Biochemist: The target is a bacterial cytotoxin: MQVRDRVKKTLRLLADNPHHPSLRMKKMEGTADIWEVWVSMDMRITFQIRSDVLVLRKVGKHDILKNP

The starting nanobody, numbered sequentially along its chain, is: QVQLQESGGGLVQAGGSLTLSCAVSGLTSIIKTTGWFRQAPGKEREFVAAIDTGSGSTYYTDSVKGRFTISRDNAKNTVFLQMNSLKPEDTAVYYCAATRFVLGDVPGNDSVYLYWGQGTQVTVSS

Predicted complex (target, then binder):
């Protein structure tokens, strides 16, 4: 499965069911309300939650977690 | 469900102008960002422009800055791309795309756009 397709599947799931356990959604310590979810073993999405809106920040390999 | 329909493509001479429209229908209240991508024959699809439907913030790829303007008519759920000073290298199929996310540093990443139109051809002759 291409990385692009996995990212899209993850985002659809995040939009529809953010509590789905495969997302492994977690708030990142030491940040101003930045959250992460898992796309795959090595791919992550970071975002902020503002009111009822998700603000996507970064999509990429787990190195993005150094500067989420 | 969200549906996107592009219109306004065509053939234009270099230096000319076109306005593309993207009509967004269905469950439009969930859409937070709408944008335009383009794909020339044999090339990868590339980002052109995007607009945040709430704040109105706009984003452009460097090659179109100053020539293209993205805008939105909130009352009609329609996003426009005004293309001025067109060049032969702007020739492509133009796709409207939308997502239910506000896009911070990633408006050019096509993987974050969940809904896509069928595309409209723009051909710029020299």

Structural biologist: All structures and binding effects here are computed, not measured, and may be mistaken.

Biochemist: What do L103R and N109S do in the nanobody's CDR3?

Structural biologist: They are predicted to diminish binding sharply against the starting design, our incumbent. L103 rests on the target's L56, while N109 only grazes its V59. The variant has no reliable modelled placement. Putting a charge against a leucine is a plausible cause, though the mutations aren't separated.

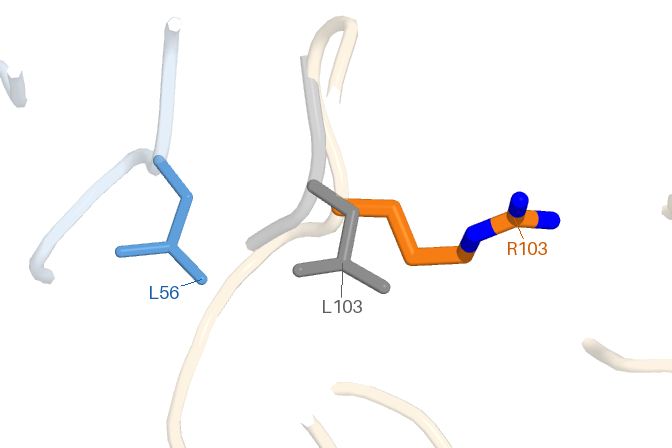
L103R beside target L56, with the old side chain gray, the new one orange and target residues blue. Only one of the repeated predictions is pictured each time, with dashes for its possible hydrogen bonds; the discussion ignores those that don't recur across predictions.

Biochemist: And V112K with Y113R, further along CDR3?

Structural biologist: The predicted effect is strongly negative. V112 sits against the target's L11 and L56, and Y113 brushes its K8. The variant finds no convincing position, perhaps because it brings positive charges to a hydrophobic patch bordered by basic residues.

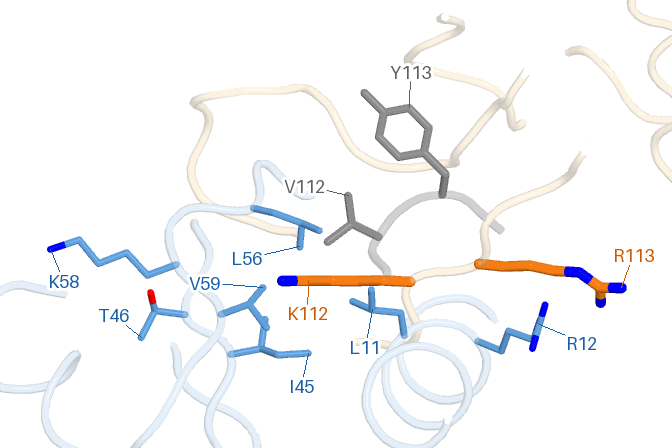
V112K and Y113R, overlaid on the earlier pose, near target L11, R12, L56 and V59.

Biochemist: What about K32R in CDR1, together with Y113D?

Structural biologist: This pair is predicted to diminish binding greatly. K32 leans on target V53, and an aspartate at 113 might seem to suit target K8. But the variant's placement is uncertain, so the contacts can't explain the loss.

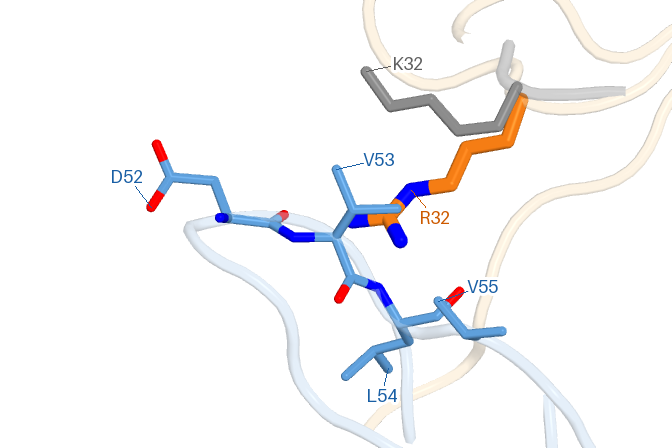
K32R, overlaid on the earlier pose, near target D52, V53, L54 and V55.

Biochemist: How does L114G in CDR3 fare?

Structural biologist: Its predicted effect is negative. L114 lies against R12 in the target's helix and hydrogen-bonds to it through the backbone. Glycine holds neither contact, and the binder's S111 leaves target R4. The leucine probably both covers the arginine's long stem and steadies the loop.

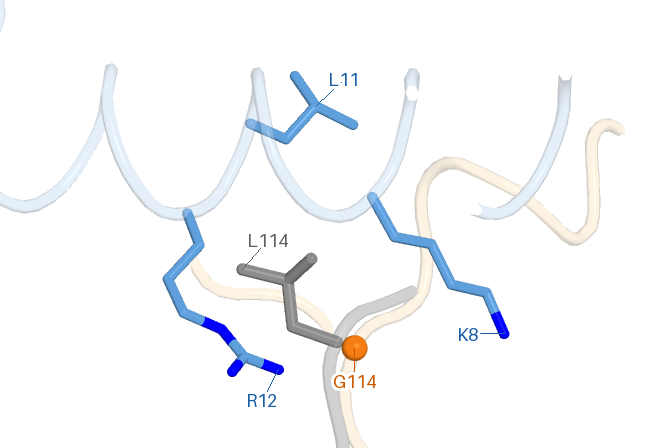
L114G with target K8, L11 and R12.

Biochemist: Suppose the loop takes V106N and D110K.

Structural biologist: Predicted binding is greatly diminished, with no dependable docked structure. V106 originally meets target K58, and D110 skims R4 and K8. Reversing a charge beside those basic residues could cause repulsion, although the asparagine may also contribute.

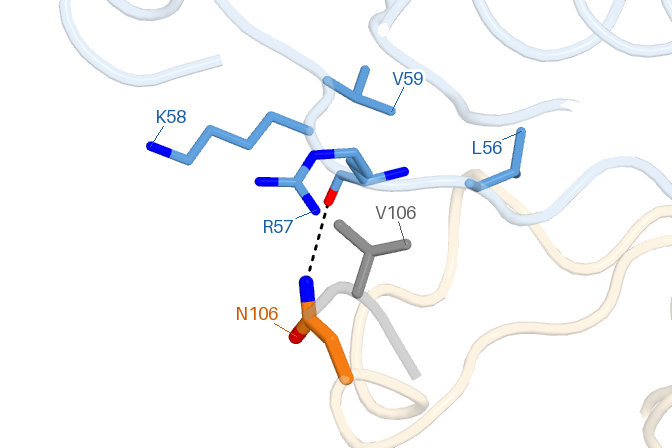
V106N with target L56, R57, K58 and V59.

Biochemist: What happens with the neighbors S111D and V112P?

Structural biologist: The predicted effect is negative. Serine touches target R4 and V7; aspartate forms a salt bridge with R4 and touches V7 and K8. Proline, however, keeps only L56, dropping L11. Despite gains at target L14 and A15, the binder's G104 loses its backbone hydrogen bond to L56, and V106 leaves K58. Proline's rigidity may distort the loop and mask a useful charge.

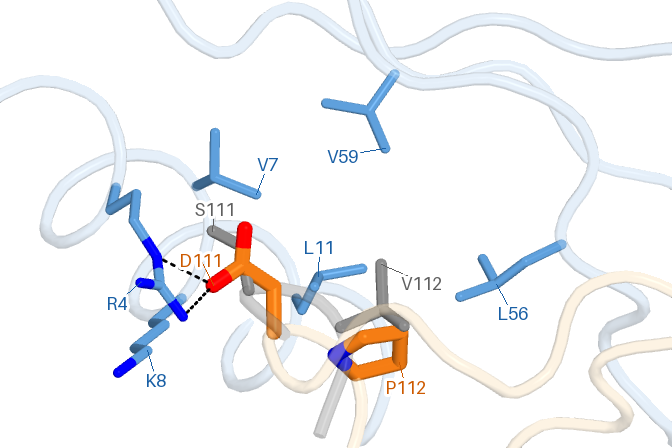
S111D and V112P with target R4, V7, K8, L11 and L56.

Biochemist: And R100E with L114I, at opposite ends of CDR3?

Structural biologist: Together they are predicted to diminish binding. R100 contacts target A15 and pairs with D16, whereas glutamate pairs with R12 instead. Isoleucine gives up leucine's packing and hydrogen bond at R12, only glancing off it and K8. The new salt bridge apparently doesn't repay those losses.

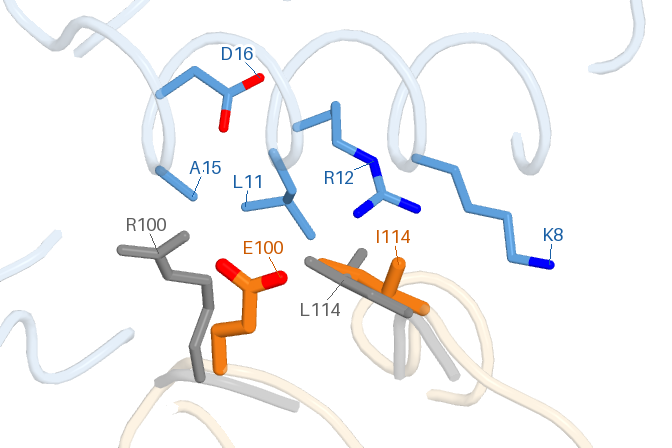
R100E and L114I with target K8, R12, A15 and D16.

Biochemist: What comes of F101L plus D110W?

Structural biologist: A large negative effect is predicted, and the variant has no trustworthy placement. The binder's F101 spans the target's helix and strand, touching L11, A15, L54 and L56. Leucine may underfill that hydrophobic site, while tryptophan removes an acid near R4 and K8. Either could matter.

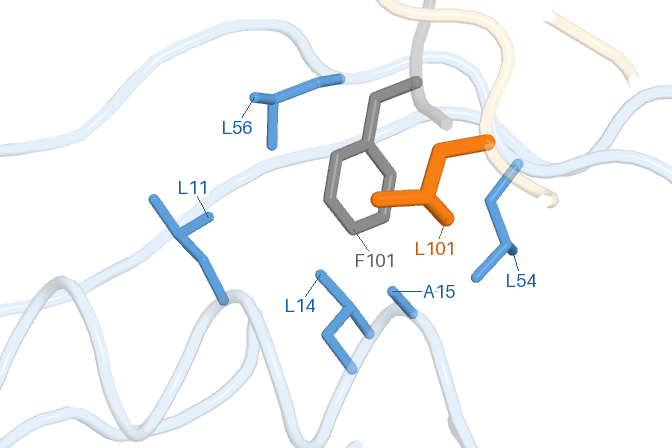
F101L with target L11, L14, A15, L54 and L56.

Biochemist: What does S111E do by itself?

Structural biologist: It is predicted to boost binding, and becomes the incumbent. Serine touches target R4 and V7; glutamate lies along R4 and forms a salt bridge with it. The binder's F101 also gains L14 and its L114 gains L11, though V106 slips from K58. Charge pairing is the likely benefit, consistent with proline being the problem in the earlier aspartate round.

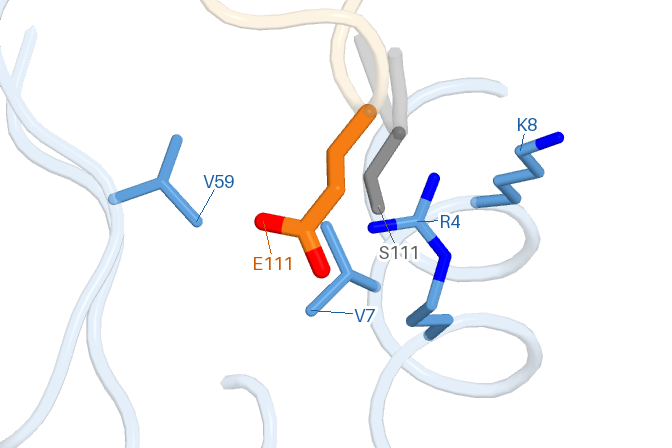
S111E with target R4, V7, K8 and V59.

Biochemist: On that background, what about V102F in CDR3?

Structural biologist: The predicted effect is strongly negative. Like valine, phenylalanine sits on target V53 and V55, with its backbone hydrogen-bonded to L54 and L56. Only the contact of binder K32 with V53 disappears. The rigid ring may crowd that corner, but the contacts hardly explain so large a drop.

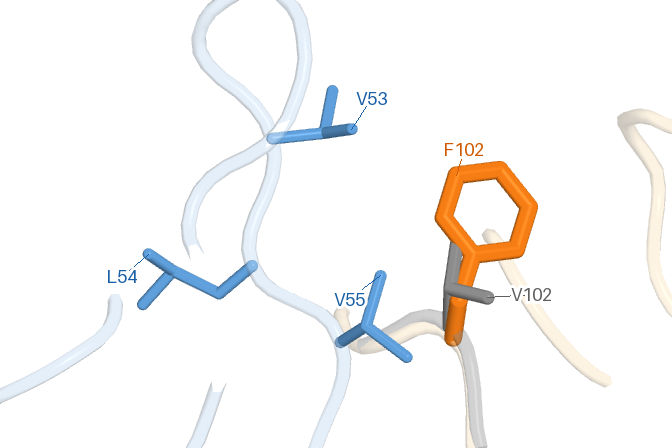
V102F with target V53, L54 and V55.

Biochemist: And V102R combined with G104V?

Structural biologist: The predicted effect is positive, so both join the incumbent. Arginine keeps valine's packing and backbone bonds along the target strand, its flexible stem perhaps fitting where a ring doesn't. V104 keeps glycine's backbone bond to L56 and adds a side chain against R57. Elsewhere the binder gains contacts with A15, K58 and V7, while its L114 leaves L11. Neither mutation can be credited alone.

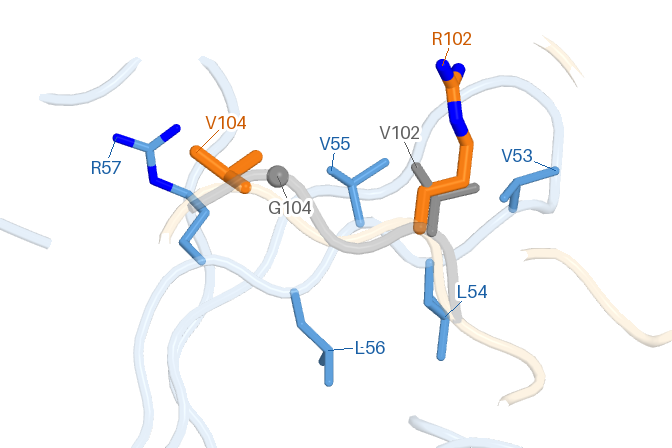
V102R and G104V along target V53, L54, V55, L56 and R57.

Biochemist: How does the conservative mutation V112L turn out?

Structural biologist: It is predicted to diminish binding substantially. Leucine retains target L11 and L56 and reaches V59, and binder L114 regains L11. Yet R100 loses a hydrogen bond to the target's A15 backbone, F101 leaves L14 and D105 leaves K58. The extra bulk may nudge the loop out of its seat.

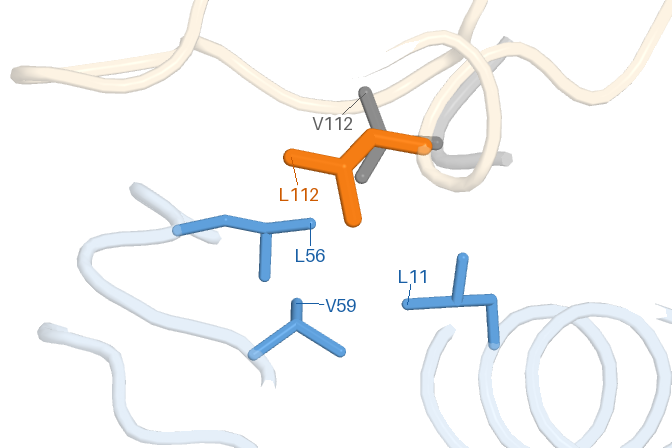
V112L with target L11, L56 and V59.

Biochemist: What about V106D, near the target's K58?

Structural biologist: The predicted effect is negative. Valine can rest against K58, though that contact comes and goes between models. Aspartate makes no lasting contact with the target. An opposite charge nearby evidently doesn't guarantee a salt bridge.

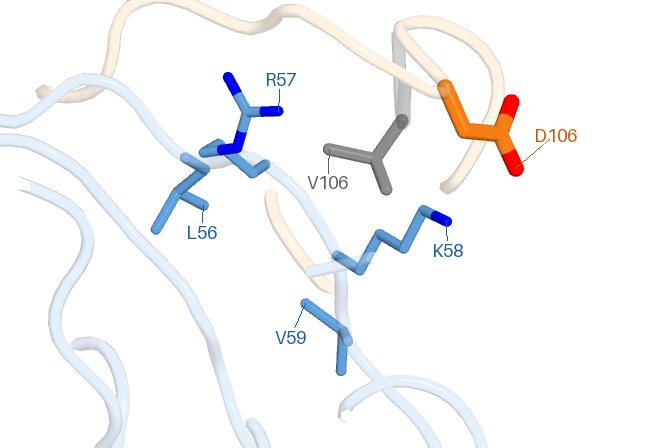
V106D with target L56, R57, K58 and V59.

Biochemist: What if L103I accompanies V104M?

Structural biologist: Predicted binding diminishes steeply. Isoleucine scarcely reaches target L56, where leucine sits snugly. Methionine keeps the backbone bond to L56 but trades R57 for V55, and binder D105 loses K58. All these side chains are hydrophobic, so shape probably matters here.

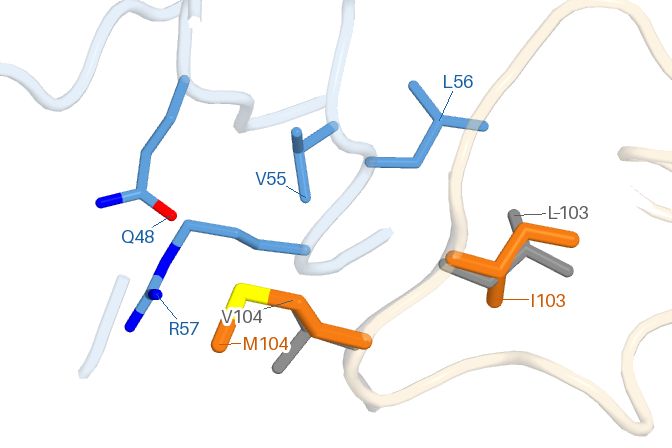
L103I and V104M with target Q48, V55, L56 and R57.

Biochemist: And I30S in CDR1 with N109L in CDR3?

Structural biologist: They are predicted to boost binding, and both are carried forward. Position 30 has no persistent target contact before or after. At 109, leucine settles onto target V59, which asparagine only grazes. Binder E111 gains K8, while R100 loses its hydrogen bond to A15. The hydrophobic contact at V59 is the likelier explanation, though it isn't isolated.

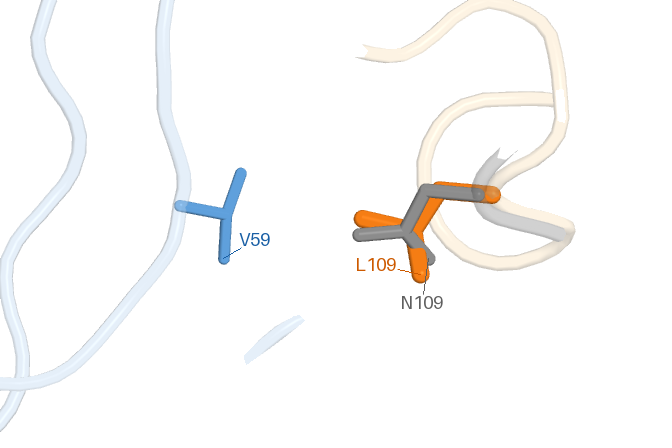
N109L beside target V59.

Biochemist: What do L103M and D105Y do to this incumbent?

Structural biologist: Their predicted effect is heavily negative. Methionine still touches target L56, and tyrosine lies on R57 and K58, where aspartate makes only light contact. The contacts don't account for the result, although removing an acid beside basic residues could be costly.

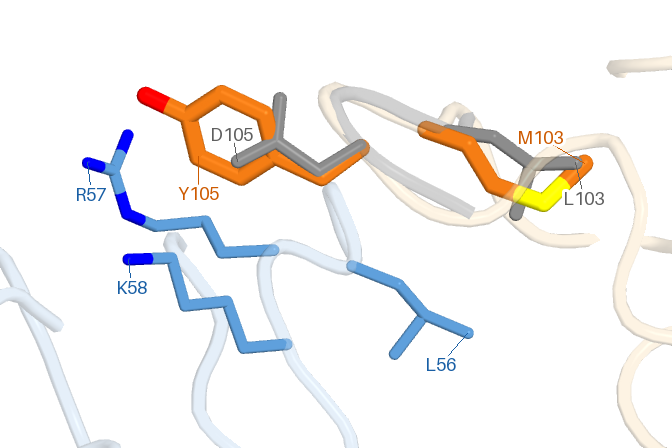
L103M and D105Y with target L56, R57 and K58.

Biochemist: How about L103A with E111P?

Structural biologist: These are predicted to diminish binding severely. Alanine loses target L56. Proline still touches R4, V7 and K8 but cannot make glutamate's salt bridge. Binder V104 loses R57 and its backbone bond to L56, and V112 leaves L11. New contacts from D105 and V106 suggest a shifted loop that compensates poorly.

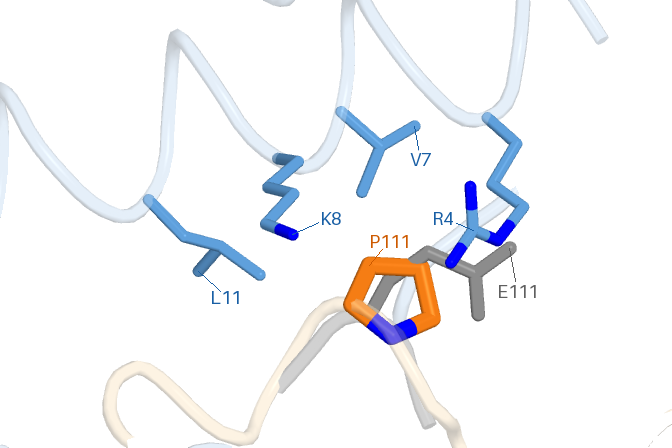
E111P with target R4, V7, K8 and L11.

Biochemist: And F101W?

Structural biologist: The prediction is a large negative effect. Tryptophan keeps target L11, L14, L54 and L56, adds F47 and V55, and hydrogen-bonds to the L11 backbone. It loses A15, however, and binder K32 leaves V53. The larger ring may shift the nanobody, but the contacts give no clear explanation.

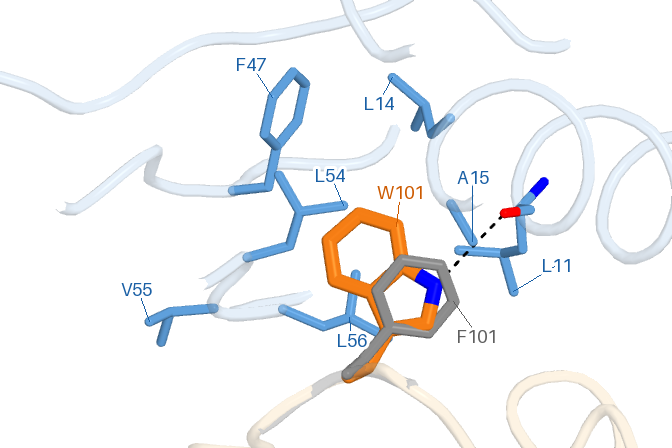
F101W with target L11, L14, A15, F47, L54 and L56.

Biochemist: Which design comes out best overall?

Structural biologist: The one carrying I30S, V102R, G104V, N109L and S111E. It has a confidently modelled interface and is predicted to bind far better than the start: QVQLQESGGGLVQAGGSLTLSCAVSGLTSSIKTTGWFRQAPGKEREFVAAIDTGSGSTYYTDSVKGRFTISRDNAKNTVFLQMNSLKPEDTAVYYCAATRFRLVDVPGLDEVYLYWGQGTQVTVSS

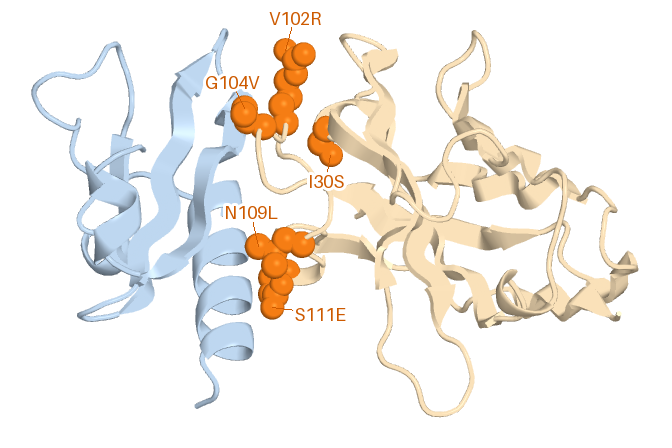
The final complex, with the target pale blue, the binder pale orange and side chains changed from the start as orange spheres.

Biochemist: What does this target want from a binder?

Structural biologist: The predictions favor a CDR3 that pairs its backbone with the target strand at L54 and L56, through positions 102 and 104, and fills the hydrophobic surface between strand and helix. That means keeping F101, L103 and V112 at their present size and shape, with K32 beside target V53. Arginine at 102 and valine at 104 are favored as a pair, and leucine at 109 appears to suit V59.

Around that core, they favor complementary charges, with binder D110 and E111 at target R4 and binder R100 at target D16, plus L114 against R12. They disfavor larger rings at 101 and 102, extra bulk at 112, glycine at 114 and aspartate at 106. Prolines at 111 or 112, and positive charges at 103, 110 or 112, also look risky, though those appear only in paired mutations. Added contacts alone don't ensure better predicted binding.